# Substitutions in a minibinder against YjaB

The target was the bacterial N-acetyltransferase YjaB.

Target sequence: MIQKVNKTEYPELISVWESSVKATHDFLKPEDFIFYKELIPNFFDNVSLYCIKNDQQQIIGFVGTHDESLEMLFVTADQIGKGIGKRLLLYAINELKISKVDVNKENQTATSFYKHFGFEVKSTSDLDGCGKPYPILHLELTKKPLN

Starting binder: SEFEELMRLLSDPEVRRLLRIFEEAFQEVKRRLRRRGRSPEEVRRMFEELLSEVARAVRSGSDAEDIRRIIASYFFYVKREYGMALIFFAASAR

Predicted starting complex, target first:
Amino acid sequence: MIQKVNKTEYPELISVWESSVKATHDFLKPEDFIFYKELIPNFFDNVSLYCIKNDQQQIIGFVGTHDESLEMLFVTADQIGKGIGKRLLLYAINELKISKVDVNKENQTATSFYKHFGFEVKSTSDLDGCGKPYPILHLELTKKPLN
Amino acid sequence: SEFEELMRLLSDPEVRRLLRIFEEAFQEVKRRLRRRGRSPEEVRRMFEELLSEVARAVRSGSDAEDIRRIIASYFFYVKREYGMALIFFAASAR
């Protein structure tokens, strides 16, 4: 069941982020990984946050949206490949009405995932949102998937 | 500078850190626009608006959470207007 994240659960989101990013972003310099780990909690109040929990009520994945944009989508490393990301993405598309997502150019697996669900590359940037040299693909939904 | 004056007024360490991060990102975006022959004036004006809004919030007694939300909203503005990812990444495997 996808459910809203409570403010008291924000520390758990940081743990999910850390697990996911370590497994999916080996191109990050260690200092930039630490920088982003410390930065992301500042945005939790500005996004609509939803999560999936396991049977032990632990968060195993979450999604964050702002307006039409998917800003956050992270799944714990041990749950990757089990359809958690698909469930969260479809919820964001169908219920939260997002149509845009940005992905690191070097994260090929994530790019293929979004393309599989109907997103296409519309433009690129040489910098990420903090001005660091991690190129970004800007994707937009062009073929809405059915539930 | 207006940035330095505002930093002296901010007491919450997380708000100060977040504003410093935005200022550094803003300077890097500005430098890259110039290297590509594009004017940084719109980004500069946006940064001035942020500083003005934060200064007004401080003077009106807004708490640290509200000031942090103002700053975070400008990260989303930069993404929308300049096509840059606001939060390092939004991605996952299936």

All structures and outcomes here are model predictions, untested by experiment.

## Isoleucine 21 to leucine, alanine 91 to serine

Per the model, binding after these binder substitutions moved neither up nor down appreciably. On the binder's second helix, Leu21 packed against target Phe35 and Leu39, as the similarly sized isoleucine had. In the C-terminal loop, Ser91 kept the backbone hydrogen bond to target Leu73 and added a hydrogen bond to Ser20. The starting design remained the parent.

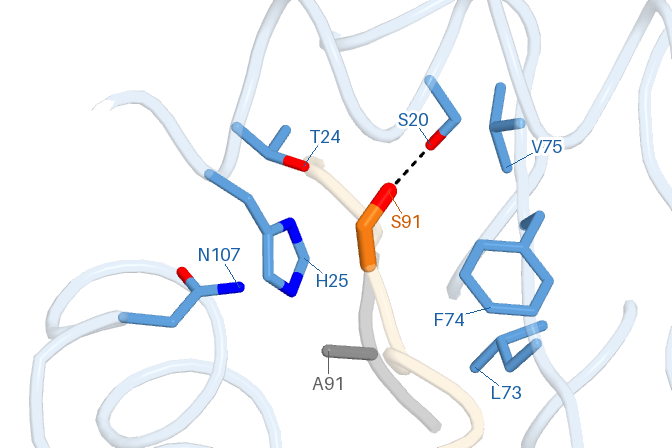
Alanine 91 to serine near target Ser20 and Leu73, with the old side chain gray, the new one orange and target residues blue. In every panel, a dashed line is a polar contact in that particular model; the discussion ignores those that don't recur across predictions.

## Alanine 72 to glutamine, serine 92 to methionine

This pair hurt predicted binding badly. Ala72, on the fourth helix, had rested against target Phe43, while loop residue Ser92 had only grazed Leu73, Phe74 and their neighbors. Both replacements were longer and may have crowded the interface, but the variant could not be placed reliably.

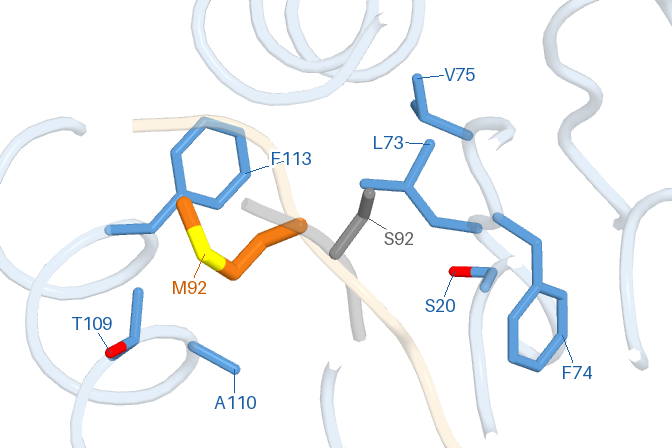
Serine 92 to methionine near target Leu73, Phe74 and Phe113.

## Phenylalanine 75 to tyrosine, phenylalanine 89 to leucine

Introducing these substitutions lowered predicted binding. Tyr75, on the fourth helix, preserved the packing on target Phe43. In the loop, Phe89 had reached target Val21, His25 and Phe74, whereas leucine reached only Phe74. The smaller side chain may have underfilled this site, though the second helix also lost contacts.

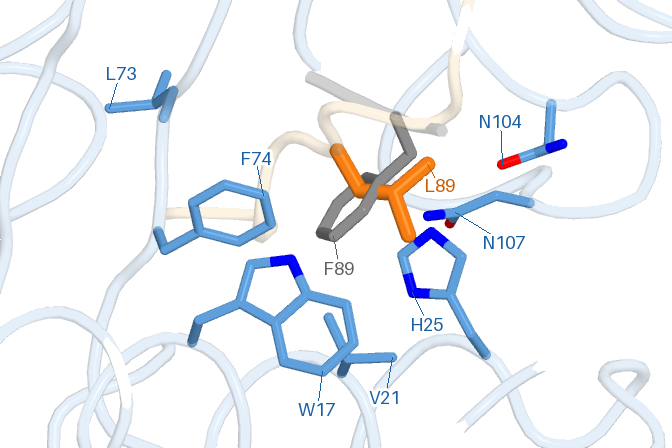
Phenylalanine 89 to leucine near target Val21, His25 and Phe74.

## Alanine 72 to phenylalanine, phenylalanine 76 to threonine

These substitutions seemed to leave predicted affinity far lower, with no dependable pose. Phe76, on the fourth helix, had lain across target Phe43, Asn46, Val47, His66 and Glu71. Threonine probably could not cover that surface, and a ring at binder position 72 may have collided with the target.

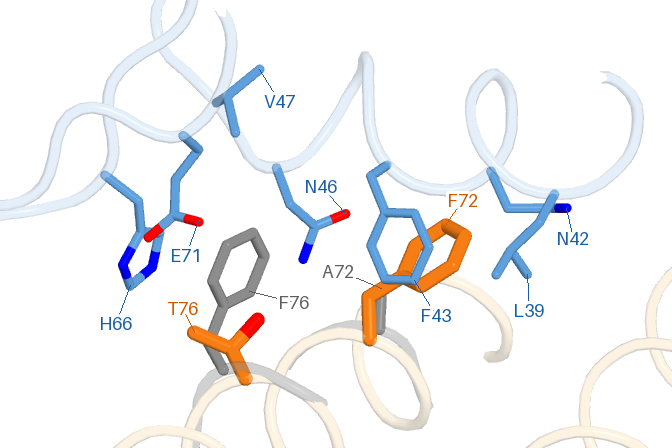
Phenylalanine 76 to threonine and alanine 72 to phenylalanine, laid onto the parent's pose, near target Phe43 and His66.

## Leucine 18 to alanine, alanine 90 to valine

In this model, the variant appeared much worse at binding. Shortening Leu18 on the second helix removed its packing on target Asn42. Loop position 90 moved from target Glu71 to Leu73, Ala110 and Tyr114. Those nonpolar surfaces should suit valine, but binder Gly83 and Arg36 lost polar contacts, suggesting a costly rearrangement.

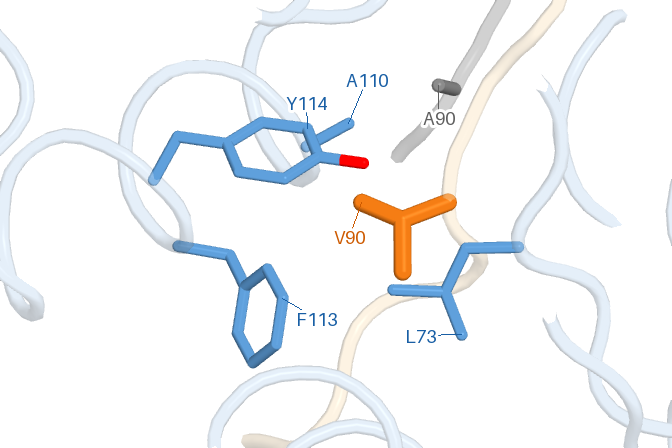
Alanine 90 to valine near target Leu73, Ala110 and Tyr114, with the parent laid onto the new pose.

## Phenylalanine 76 to tyrosine, phenylalanine 89 to tryptophan

Per the model, binding moved sharply downward, and no convincing complex formed. Both phenylalanines had packed broadly, Phe76 around target Phe43 and Phe89 around Phe74. An added hydroxyl or a larger ring may not have fitted, even though both positions stayed aromatic.

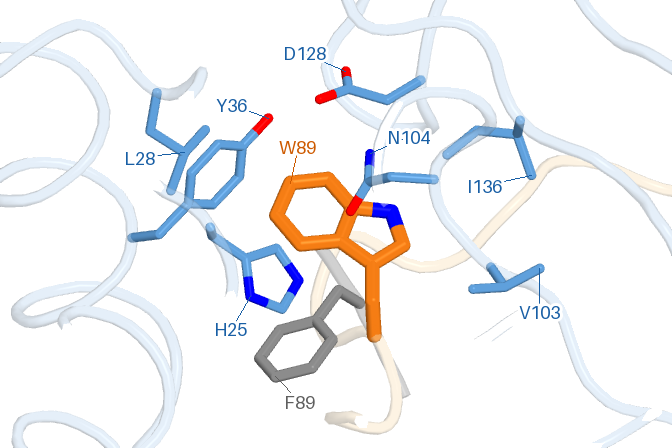
Phenylalanine 89 to tryptophan near target His25, Leu28 and Tyr36.

## Serine 73 to glutamate, phenylalanine 88 to tyrosine

This pair helped predicted binding. Ser73, on the fourth helix, had scarcely reached target Asn46. The longer glutamate, a good acceptor, hydrogen-bonded to Asn46 and His66 and packed on the histidine. Loop position 88 left target His25, Leu28 and Tyr36 for Asp102 and Ile136, while binder Gly83 lost its backbone hydrogen bonds. Neither substitution could be credited alone, and both entered the new parent.

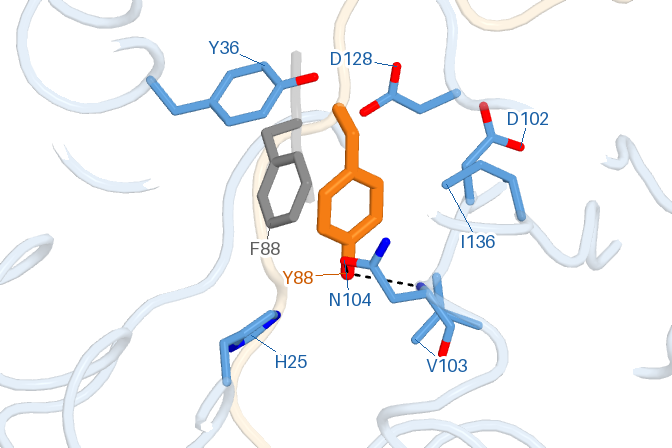
Phenylalanine 88 to tyrosine near target His25, Tyr36, Asp102 and Ile136.

## Glutamate 73 to arginine, alanine 93 to aspartate

Introducing these substitutions greatly lowered predicted binding. Arg73, unable to accept hydrogen bonds through its side chain, lost the bonds to target Asn46 and His66. Near the binder's end, Asp93 traded alanine's packing on target Phe113 for hydrogen bonds to the Gly83 and Ile84 backbone, apparently without compensating.

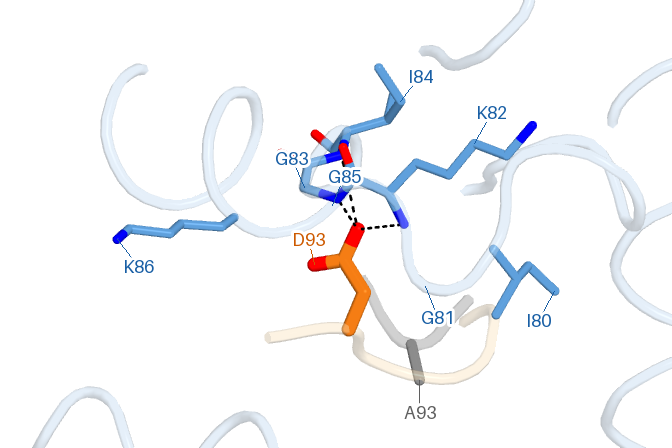
Alanine 93 to aspartate near target Gly83 and Ile84, with the parent laid onto the new pose.

## Arginine 32 to tyrosine, alanine 93 to serine

This pair seemed to leave predicted affinity about where it was, so the parent stayed. On the second helix, Tyr32 lost arginine's packing on target Leu127, while binder Arg36 regained a salt bridge to Asp126. Ser93 exchanged packing on target Phe113 for a hydrogen bond to the Gly85 backbone. Gains and losses may have balanced.

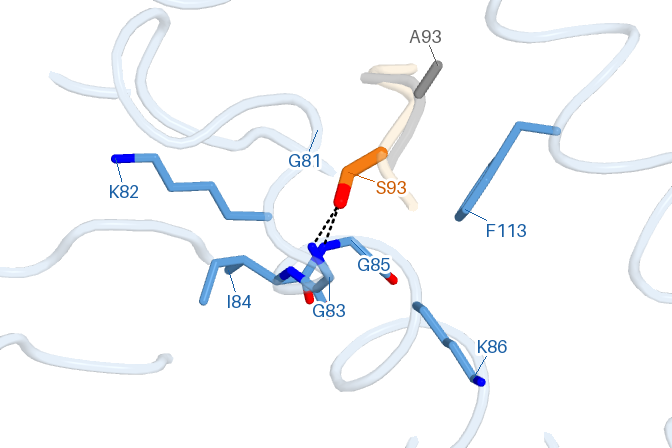
Alanine 93 to serine near target Gly85 and Phe113.

## Alanine 85 to serine, arginine 94 to serine

In this model, the variant appeared better at binding. Loop residue Ala85 had only brushed the target. Serine offered its hydroxyl to the target's Asp102 carboxylate and made a backbone hydrogen bond with Gly129, plausibly securing the loop. At the terminus, position 94 switched its backbone bond from target Gly85 to Gly81. Both serines were carried into the new parent, their separate contributions unresolved.

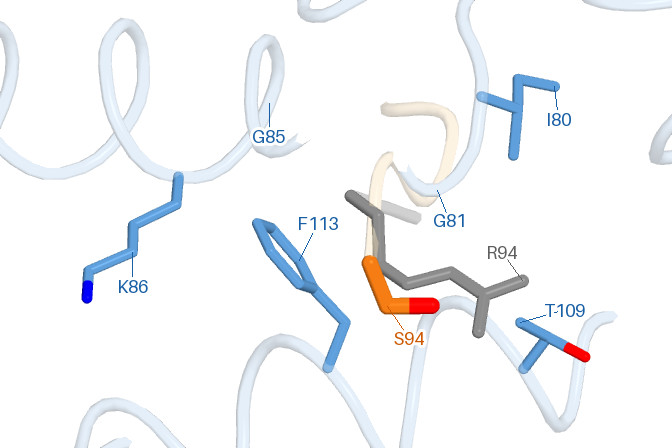
Arginine 94 to serine near target Gly81 and Gly85.

## Alanine 72 to valine, phenylalanine 89 to valine

Per the model, binding moved steeply downward. Val72 kept the contact with target Phe43 and added Asn46. Phe89 had by now settled among target Trp17, Tyr36 and Phe74, but valine touched only His25. Losing that aromatic packing was a plausible cost, alongside binder Arg32's lost hydrogen bonds to the backbone of target Leu127 and Asp128.

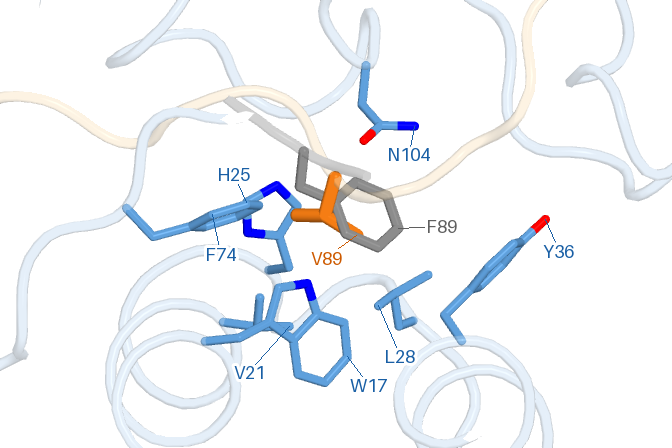
Phenylalanine 89 to valine near target Trp17, His25, Tyr36 and Phe74.

## Alanine 72 to valine, isoleucine 87 to serine

This pair hurt predicted binding, though less than the previous one. Val72 touched target Asn42 and Asn46 as well as Phe43. Loop residue Ile87 had packed on target Asp128 and Tyr134, whereas serine moved to Val103 and hydrogen-bonded to Asn104. That bond may have been a poor exchange for nonpolar bulk, and binder Arg32 again lost its backbone partners.

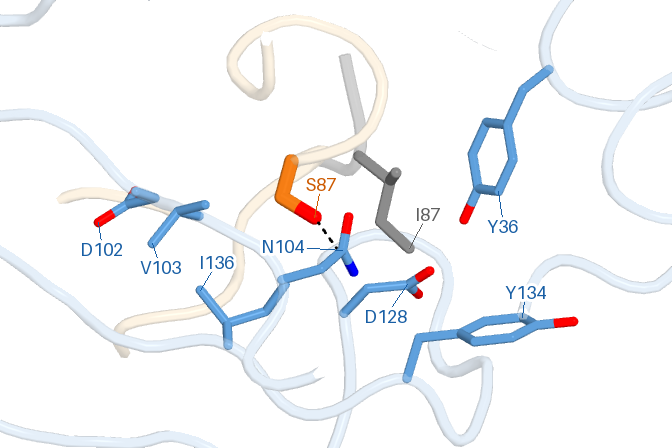
Isoleucine 87 to serine near target Asn104, Asp128 and Tyr134.

## Isoleucine 87 to serine, alanine 90 to asparagine

Introducing these loop substitutions lowered predicted binding. Ser87 gave up target Asp128 and Tyr134, and Asn90 lost alanine's packing on Tyr114. Both polar replacements made only glancing contacts. Serine 87 had now accompanied a decline with different partners, which cast suspicion on it without isolating it.

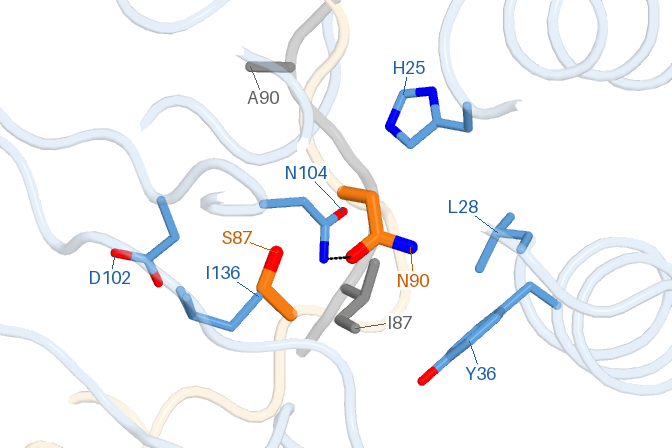
Alanine 90 to asparagine and isoleucine 87 to serine near target His25 and Asp102, with the parent laid onto the new pose.

## Arginine 68 to tryptophan, glutamate 73 to lysine

These fourth-helix substitutions seemed to leave predicted affinity far lower, and the pose was uncertain. Arg68 had packed on and hydrogen-bonded to target Asn42, a reach that rigid tryptophan might not reproduce. Lysine reversed the charge at binder position 73 and removed the acceptor facing target Asn46 and His66.

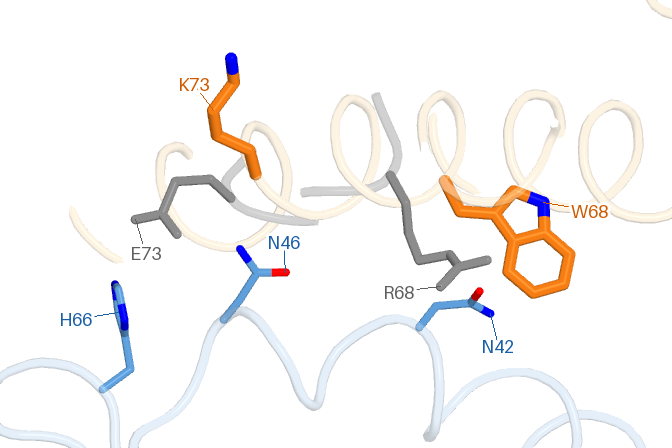
Arginine 68 to tryptophan and glutamate 73 to lysine near target Asn42, Asn46 and His66.

## Glutamate 28 to leucine, alanine 72 to arginine

In this model, the variant appeared much worse at binding and found no trustworthy placement. Glu28, on the second helix, had packed on target Gly131, and Ala72 on Phe43. Every enlargement at position 72 had accompanied a decline, suggesting limited room, although each came with another substitution.

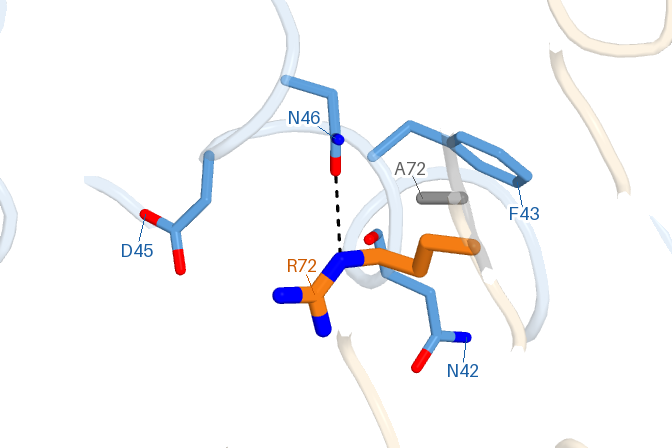
Alanine 72 to arginine near target Asn42, Phe43 and Asn46.

## Phenylalanine 76 to leucine, phenylalanine 89 to proline

Per the model, binding moved downward. Leu76 retained target Phe43, His66 and Glu71 but lost Asn46 and Val47. Pro89 left the target's Trp17, Tyr36 and Phe74 for Val101 and Tyr114, and binder Ser94 lost its backbone bond to Gly81. Proline may have reshaped the loop, and new contacts elsewhere did not offset the losses.

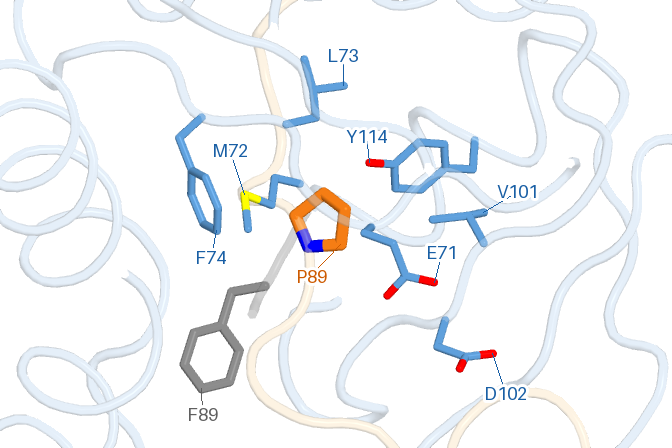
Phenylalanine 89 to proline near target Phe74, Val101 and Tyr114.

## Arginine 68 to phenylalanine, glutamate 73 to arginine

This pair hurt predicted binding severely, leaving no credible pose. Phenylalanine's ring could not replace Arg68's hydrogen bond to target Asn42, and arginine removed the carboxylate that had engaged Asn46 and His66. Every variant with a positive residue at binder position 73 had fared much worse, consistent with a preference for an acceptor.

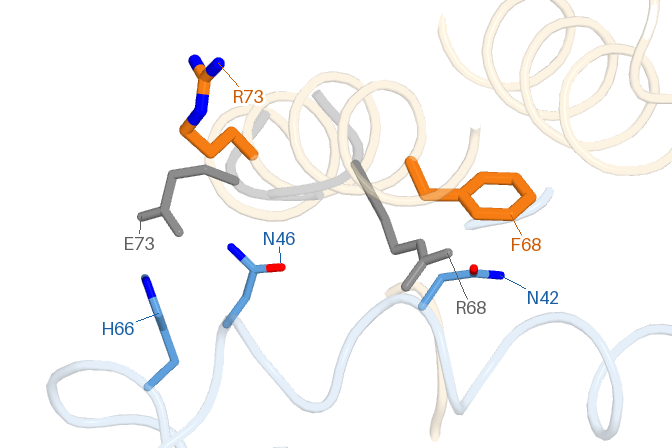
Glutamate 73 to arginine and arginine 68 to phenylalanine near target Asn42, Asn46 and His66.

## Isoleucine 87 to arginine, serine 94 to leucine

Introducing these loop substitutions lowered predicted binding. Arg87 formed no salt bridge with target Asp128, instead leaving it and Tyr134 for Tyr36 and Ile136. Leu94 packed on target Phe113 but lost the backbone bond to Gly81. Binder Arg32's hydrogen bonds also disappeared, suggesting a disturbance beyond the substituted sites.

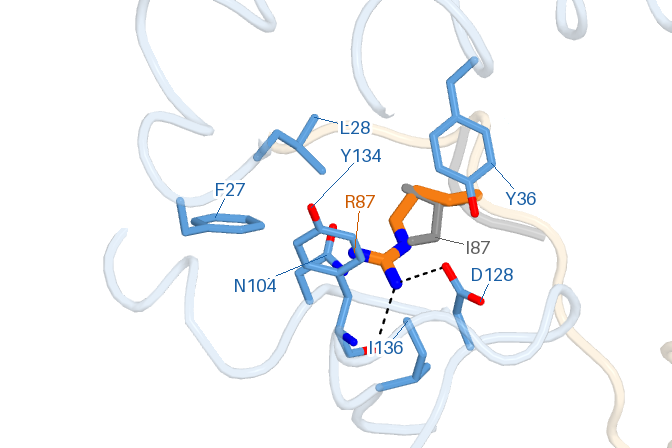
Isoleucine 87 to arginine near target Tyr36, Asp128, Tyr134 and Ile136.

## The final design

The best design combined serine 73 to glutamate, alanine 85 to serine, phenylalanine 88 to tyrosine and arginine 94 to serine. It was predicted to bind far better than the start, with a confidently modelled interface.

Final binder: SEFEELMRLLSDPEVRRLLRIFEEAFQEVKRRLRRRGRSPEEVRRMFEELLSEVARAVRSGSDAEDIRRIIAEYFFYVKREYGMSLIYFAASAS

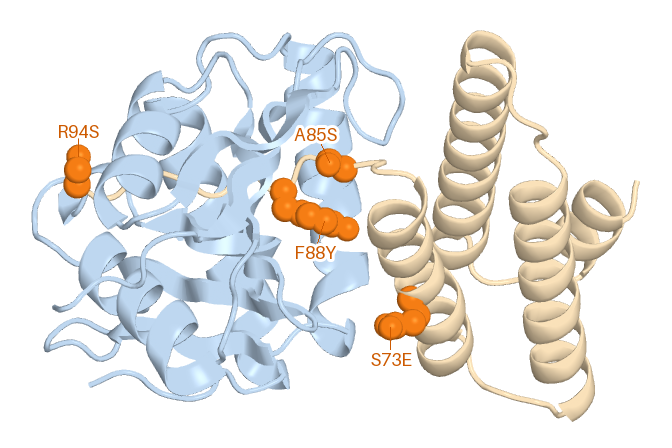
The final complex, with the target pale blue, the binder pale orange and side chains differing from the start as orange spheres.

## What the target wants from a binder

These preferences were inferred from paired substitutions. On the binder's fourth helix, the predictions favored a small Ala72 against target Phe43 and a broad Phe76 spanning Phe43 to Glu71. Around them, they favored Glu73 as an acceptor for target Asn46 and His66, and Arg68 reaching Asn42. Binder Glu65, Arg69 and Lys79, never varied, supplied salt bridges. On the second helix, isoleucine or leucine at 21 suited target Phe35 and Leu39.

In the binder's loop, the predictions favored Phe89 among target Trp17, Tyr36 and Phe74, nonpolar Ile87 against Tyr134, a Ser85 hydroxyl for Asp102, and small residues at 90 to 94. Tyr88 accompanied a gain, though its final hydrogen bond to target Trp17 came from its backbone.

The predictions argued against bulk at binder position 72, positive charge at 73, aromatic rings at 68, polar residues at 87, and replacing Phe76 or Phe89, even with other aromatics.